The target is a histone acetyltransferase Rv0428c-like SH3 domain-containing protein from Frankiales, and the sequence here may be a single domain of it. Its binding site is a patch of β-strands mixing nonpolar and charged side chains, bordered by a loop and a proline-rich tail.

Target sequence: MGAADQPGVTYSLSLGPSDVGARVVVRRRLPAGGLGDLLGELRRWDAEAVVVRDRHGTDHDVRPADVVAGKRVPPPPARRGQPL

The starting design, a 78-residue minibinder: SAEDKIYDALKLVGVTSSMASLAYAAVFDEDESAEKFKKMFLDKYEANGGDREVAKKIYAELVWMILTDPDALEKLLQ

Modelled complex:
Amino acid sequence: MGAADQPGVTYSLSLGPSDVGARVVVRRRLPAGGLGDLLGELRRWDAEAVVVRDRHGTDHDVRPADVVAGKRVPPPPARRGQPL
Amino acid sequence: SAEDKIYDALKLVGVTSSMASLAYAAVFDEDESAEKFKKMFLDKYEANGGDREVAKKIYAELVWMILTDPDALEKLLQ
């Protein structure tokens, strides 16, 4: 897992163990290639696993080596369907 | 920049400010409509002469932008 700049974009981690319990997005490498995002509550962040619980209550385990970026996120906007 | 690439792709695909709620639903609801929106984005980008693998990368950046700054899409399209 290189941290080298490719292709001119560098993601940074802004999450750690102190963020367990917060609403987060975790971006990780997928086995099929490309990136995938997990949105939800951070359940675990340590050397063995990163776990995010999604909106459906399903826990997703991510190998720390596959994590590309992470950040605390705000709640979804209240204006789904655009209030007047 | 990533925002510049996102804006250019949204213009190429034809996503307007009136469609912003569809993009938000696709990202936050994470259901069959999400896959349809992603498919539409990739297909239209490619149909307008874009590289599909580039479109996938831009779409990932769009998703990240929406998730981390929900107002940014509307601002970008205004």
């Amino acid at each position: 897992m290189g941290a080298a700049d490719q292709p001119g974009v560098t993601y940074s981690l802004s999450l750690g163990p102190s963020d367990v319990g917060a609403r987060v997005v975790v971006r990780r490498r997928l086995p099929a290639g490309g990136l995938g995002d997990l949105l939800g509550e951070l359940r675990r962040w340590d050397a063995e696993a990163v776990v995010v619980r999604d909106r459906h209550g399903t826990d997703h385990d991510v190998r720390p080596a596959d994590v590309v970026a992470g950040k605390r996120v705000p709640p979804p906007p209240a204006r789904r369907g655009q209030p007047l | 920049s990533a925002e510049d690439k996102i804006y250019d792709a949204l213009k190429l695909v034809g996503v307007t400010s009136s469609m912003a709620s569809l993009a938000y639903a696709a990202v936050f609801d994470e259901d069959e409509s999400a896959e349809k929106f992603k498919k539409m984005f990739l297909d239209k980008y490619e149909a307008n002469g874009g590289d599909r693998e580039v479109a996938k990368k831009i779409y990932a950046e769009l998703v990240w932008m929406i998730l981390t700054d929900p107002d940014a899409l509307e601002k970008l399209l205004q």

At the outset, the binder's fourth helix lays Ala60, Glu61, Trp64, Leu67 and Thr68 against the strands, while its Phe28 and Pro70 meet the tail. Each round makes a replacement or replacements in the template, meaning the best binder so far. All structures and outcomes here are computed, and none is a laboratory measurement.

## Round 1: Ala55

Q: How does glycine in place of Ala55 alter the way the binder recognises the target?

A: Predicted recognition is about the same. Position 55 is on the fourth helix, and neither residue keeps up any contact with the target. The binder settles a bit differently, but the template stays as it is.

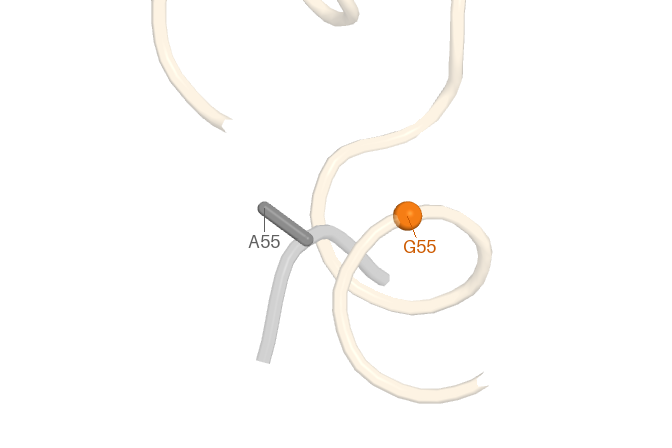
Glycine in place of Ala55, with the old side chain gray and the new residue orange; target residues, blue in close-ups, are too distant to appear here. Throughout, dashed lines are the polar contacts of just the one model drawn; the text counts only contacts that most of the models share.

## Round 2: Phe28

Q: Is asparagine in place of Phe28 a gain, a loss or neutral for binding?

A: A predicted gain. On the second helix, Phe28 rests against the target's Pro76 and Pro77, whereas the smaller, polar asparagine only grazes target Leu39. Aromatic rings usually pair well with proline, so the contacts do not explain the improvement. Asn28 joins the template.

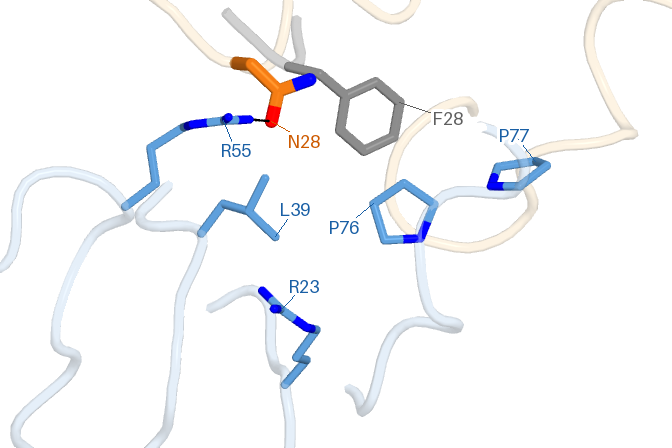
Asparagine in place of Phe28, with target Arg23, Leu39, Arg55, Pro76 and Pro77.

## Round 3: Leu67

Q: Does phenylalanine in place of Leu67 reduce binding to the target?

A: Yes, it is predicted to. Leu67, on the fourth helix, nestles against the target's nonpolar Val25 and Leu39. With phenylalanine, the binder cannot be placed reliably, so its new contacts are unknown. The rigid ring may be too bulky for a spot that accommodates leucine. The template keeps Leu67.

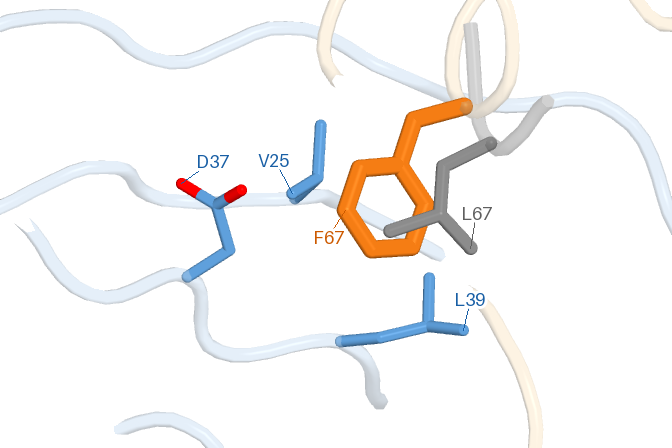
Phenylalanine in place of Leu67, with target Val25, Asp37 and Leu39.

## Round 4: Trp64

Q: What does glutamine in place of Trp64 do to affinity for the target?

A: It sharply reduces predicted affinity. From the fourth helix, Trp64 spreads across the target's Val25, Arg27, Asp37 and Ala69. The glutamine variant has no dependable docked position, probably because a slim, polar side chain cannot cover the strands as tryptophan's broad ring system does. Trp64 stays.

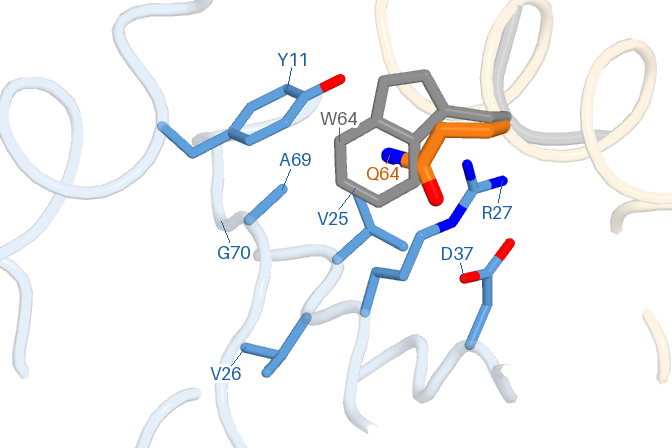
Glutamine in place of Trp64, laid onto the earlier design's pose, with target residues including Val25, Arg27, Asp37 and Ala69.

## Round 5: Tyr24

Q: Is complex formation favoured or disfavoured by aspartate in place of Tyr24?

A: Disfavoured, by prediction. Tyr24 reaches from the second helix to lie against target Pro76, while aspartate makes no lasting contact. A short, charged side chain seems a poor substitute for a ring beside the proline-rich tail. The template retains Tyr24.

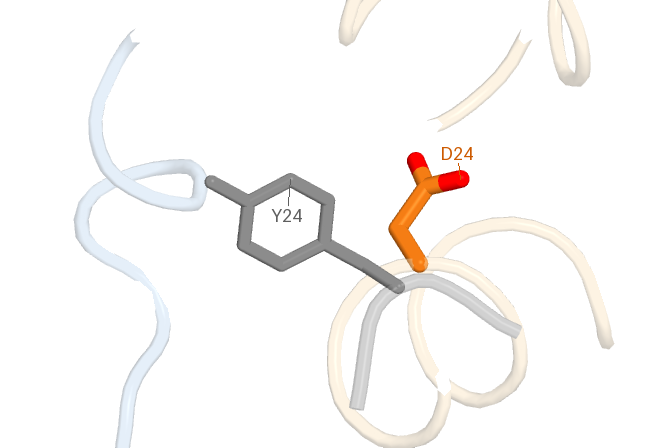
Aspartate in place of Tyr24, with the old binder laid onto the new pose and no target residue near enough to draw.

## Round 6: Glu30

Q: Is this binder improved by serine in place of Glu30?

A: It appears not; predicted binding worsens. Glu30 sits in a binder loop and leans on target Arg55, which serine only brushes. Losing length and negative charge near an arginine may be the cost in this template, even though binder Asp31 gains a hydrogen bond to target His56. Glu30 remains.

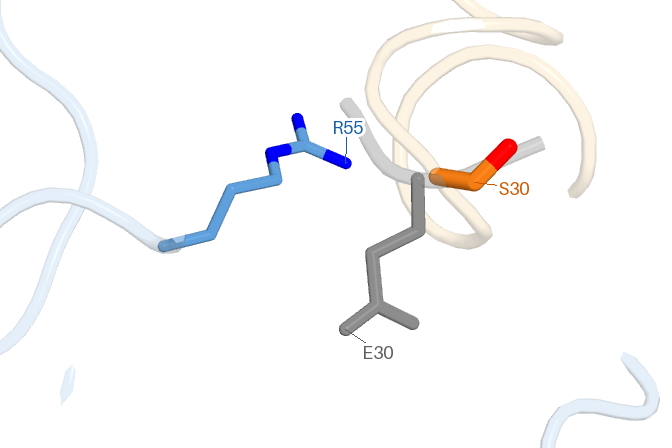
Serine in place of Glu30 beside target Arg55, with the old binder laid onto the new pose.

## Round 7: Glu61

Q: How does glutamine in place of Glu61 alter recognition of the target?

A: Modelled recognition worsens. Glu61, on the fourth helix, forms a salt bridge with target Arg27. Glutamine is nearly the same shape but neutral, and it holds no stable contact, which suggests that the charge matters. The binder also moves, and its Trp64 loses touch with target Asp37. Glu61 is kept.

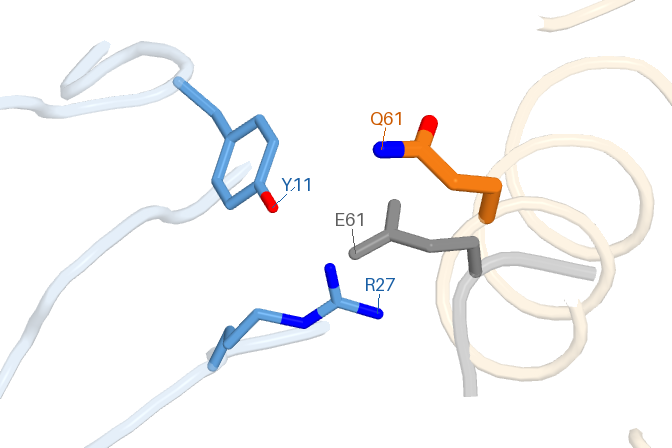
Glutamine in place of Glu61, with target Tyr11 and Arg27.

## Round 8: Ala60

Q: Does arginine in place of Ala60 count as a gain, a loss or neutral?

A: A gain in computed binding. Ala60, on the fourth helix, hydrogen-bonds through its backbone to target Arg27. With arginine the binder repositions, and the long side chain lies along the target's Arg27, Leu35 and Asp37. This brings positive charges close together, but the added surface contact, perhaps helped by the negative Asp37, seems to outweigh the repulsion. Arg60 enters the template.

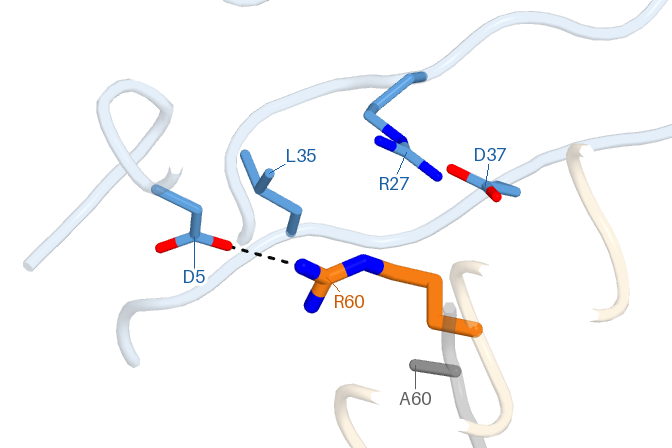
Arginine in place of Ala60, with target Asp5, Arg27, Leu35 and Asp37.

## Round 9: Glu30

Q: Does aspartate in place of Glu30 reduce binding?

A: No, predicted binding holds. In the current template, the loop's Glu30 only skims the target's Arg55 and Arg79. The shorter aspartate has no persistent contact and the binder shifts, but there is apparently little to lose. The template is unchanged.

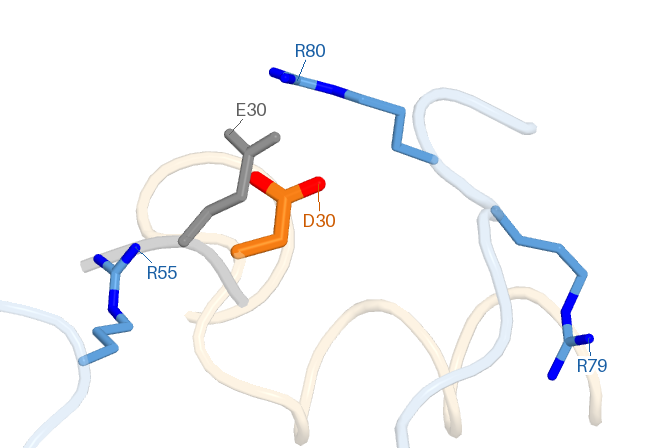
Aspartate in place of Glu30, with target Arg55, Arg79 and Arg80.

## Round 10: Glu30

Q: What does serine in place of Glu30 do to affinity now that the binder carries Arg60?

A: It leaves predicted affinity about where it is. Glutamate's faint contact with target Arg55 and Arg79 becomes a faint contact with Arg55 alone. Elsewhere, binder Asn28 gains a backbone hydrogen bond to target Arg55, and binder Leu67 parts from target Val25.

The same replacement hurts in round 6, where Glu30 meets the target more firmly, so its cost seems to depend on how the binder sits. The template keeps Glu30.

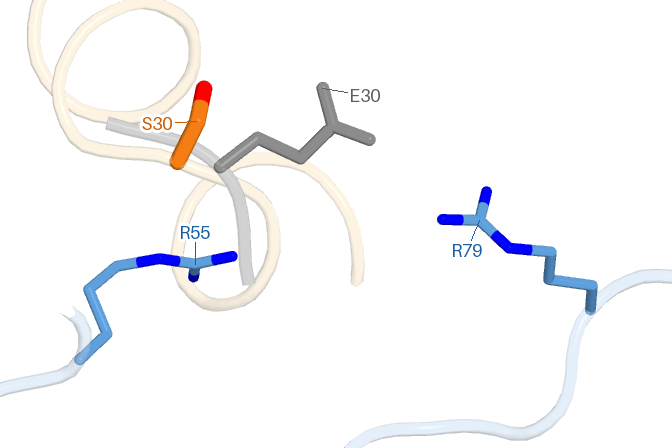
Serine in place of Glu30, with target Arg55 and Arg79.

## Round 11: Ser17

Q: Does alanine in place of Ser17 favour or disfavour complex formation?

A: It is predicted to favour it. Neither residue, on the second helix, has a sustained contact with the target, and binder Leu67 slips off target Val25, so the contacts offer no explanation. Alanine suits helices better than serine and may steady the binder's own fold. Ala17 is carried forward.

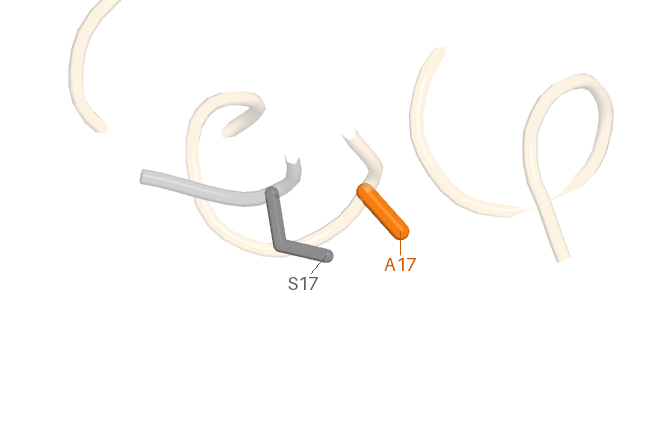
Alanine in place of Ser17, with the old binder laid onto the new pose and no target residue within drawing range.

## Round 12: Arg60

Q: Is the binder improved by valine in place of Arg60?

A: It appears not; predicted binding is far worse. Arg60 lies against the target's Leu35 and Asp37, close to the like charge of Arg27. With valine the binder moves, leaving a backbone hydrogen bond to target Arg27, as alanine had. Both short side chains fare worse than arginine, suggesting that reach matters more here than avoiding repulsion. Arg60 stays.

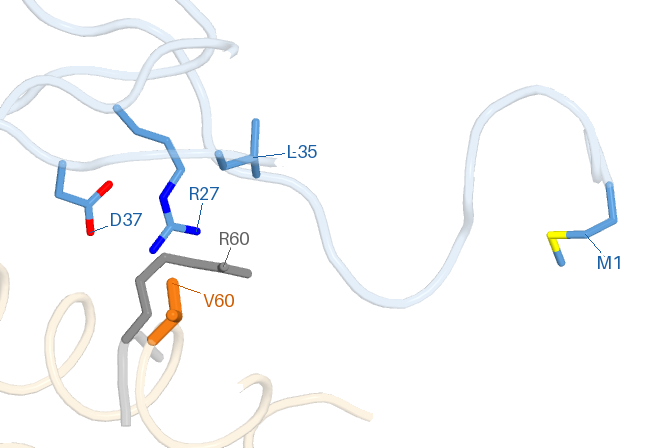
Valine in place of Arg60, with target Met1, Arg27, Leu35 and Asp37.

## Round 13: Thr68

Q: How does glutamate in place of Thr68 change recognition?

A: Predicted recognition worsens greatly. Thr68, on the fourth helix, sits against target Lys71. Glutamate touches that lysine too, but forms no salt bridge despite the opposite charge. The binder shifts, and its Leu67 regains target Val25. These contacts do not account for so large a loss, though a longer, charged side chain may fit poorly here. Thr68 is retained.

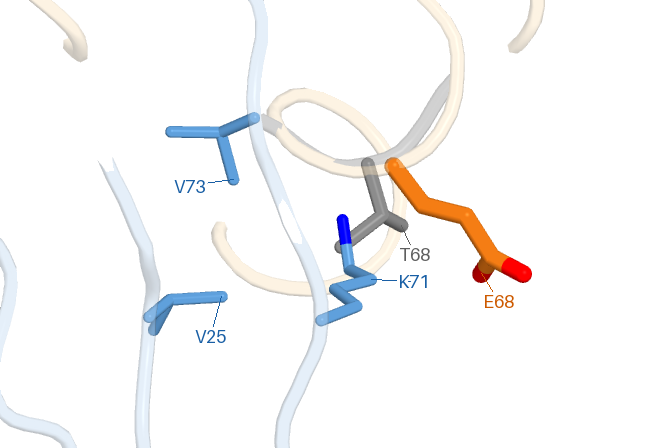
Glutamate in place of Thr68, with target Val25, Lys71 and Val73.

## Round 14: Asp8

Q: Is glutamate in place of Asp8 a gain, a loss or neutral?

A: Neutral for predicted binding. Position 8 lies on the first helix, where neither residue engages the target in a lasting way, and the replacement preserves the charge. The template keeps Asp8.

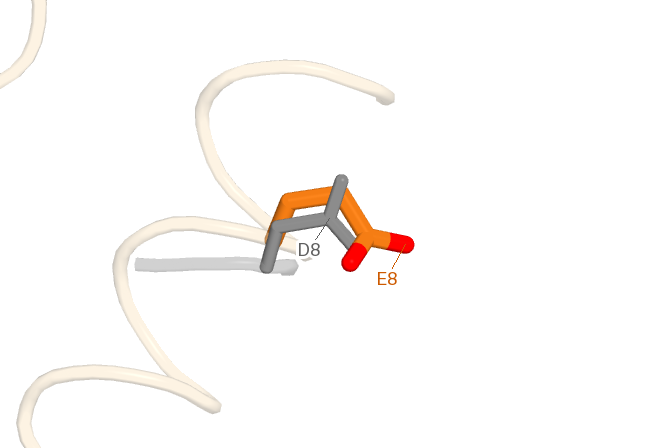
Glutamate in place of Asp8, with no target residue close enough to show.

## Round 15: Val15 and Glu30

Q: Do leucine in place of Val15 and leucine in place of Glu30, made together, reduce binding?

A: No, they increase predicted binding. Both positions are in binder loops, and position 15 has no regular target contact before or after. At position 30, glutamate touches target Leu39, whereas leucine lies against target Pro77 and Arg79, whose ring and hydrocarbon stem plausibly suit a nonpolar partner.

The binder also repositions. Its Tyr24 gains a hydrogen bond to the backbone of target Pro75, and its Asp29 trades a backbone hydrogen bond with target Arg55 for close packing against that residue. Neither replacement is tested alone, so neither can take the credit. Both join the template.

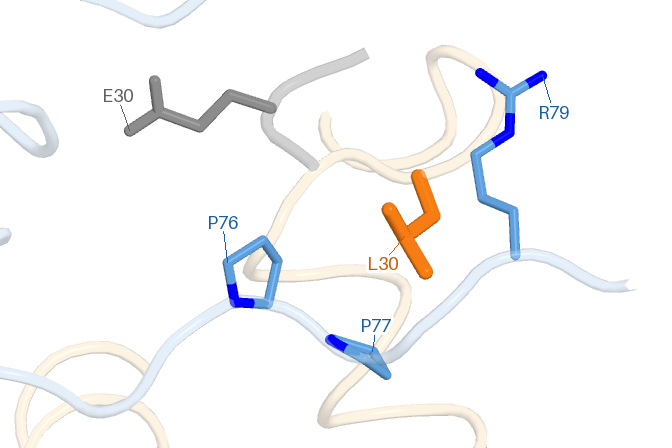
Leucine in place of Glu30, with target Pro76, Pro77 and Arg79 and the old binder laid onto the new pose.

## Round 16: Asn28

Q: What does methionine in place of Asn28 do to affinity?

A: It greatly reduces expected affinity. In this template, Asn28 hydrogen-bonds to target Arg23 and tucks against target Pro76 and Pro77. Methionine lacks the amide for that bond and meets target Pro74 instead. As the binder moves, its Tyr24 loses the hydrogen bond to target Pro75, and its Asp29 loses both packing and a salt bridge with target Arg55. Asparagine outperforms both phenylalanine and methionine, so a compact polar residue seems preferred. Asn28 stays.

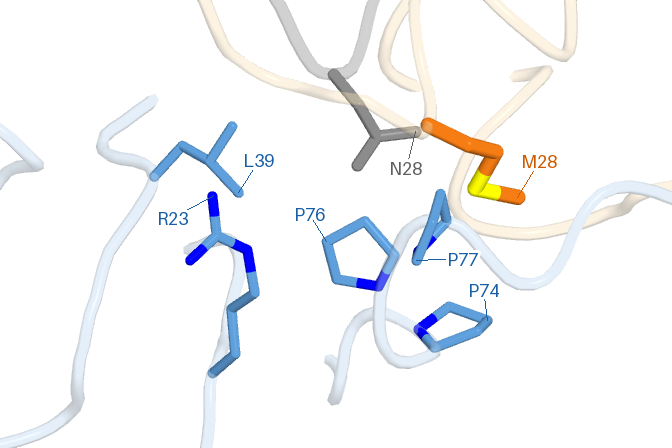
Methionine in place of Asn28, with target Arg23, Leu39, Pro74, Pro76 and Pro77.

## The resulting design

The best design overall is the template from round 15, which is predicted to be a far better binder than the starting design. It carries Leu15, Ala17, Asn28, Leu30 and Arg60.

Its sequence: SAEDKIYDALKLVGLTASMASLAYAAVNDLDESAEKFKKMFLDKYEANGGDREVAKKIYRELVWMILTDPDALEKLLQ

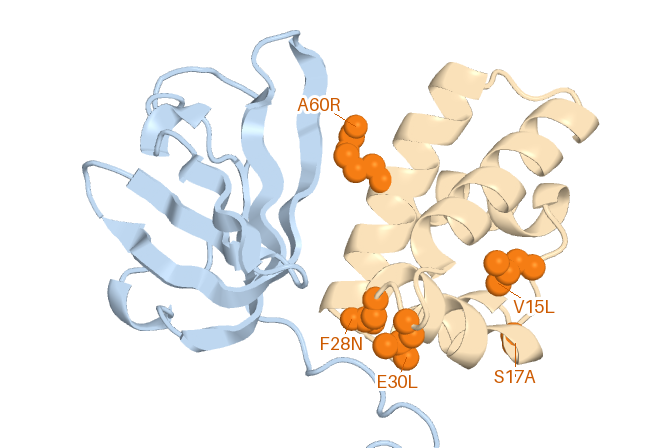
The whole final complex, with the target pale blue, the binder pale orange and the side chains that differ from the start as orange spheres.

## What this target wants

The final interface is modelled with confidence, and its core is the binder's fourth helix on the target's strands. The predictions favour a broad aromatic, Trp64, over target Val25, Arg27, Asp37, Ala69 and Gly70, with the aliphatic Leu67 against target Val25 and Leu39. Around target Arg27, they favour a negative Glu61 for the salt bridge and a long Arg60 that also reaches target Leu35 and Asp37. Beside target Lys71, they prefer the small, neutral Thr68.

Along the target's proline-rich tail, the predictions favour an aromatic Tyr24 and a compact, polar Asn28 that can hydrogen-bond to target Arg23. The binder's Leu30 also meets the tail, though it is supported only together with Leu15. Binder Asp29 and Asp31 form salt bridges with target Arg55 and Arg79 respectively, and binder Pro70 rests on target Pro74, but no round replaces them. Away from these contacts, alanine is preferred to serine at binder position 17.

In the binder, the predictions argue most strongly against glutamine at 64, valine at 60, glutamate at 68 and methionine at 28. They also disfavour phenylalanine at 67, aspartate at 24 and a neutral glutamine at 61. Charge alone is an unreliable guide on this surface: an arginine beside an arginine is predicted to help, while a glutamate beside a lysine is predicted to hurt.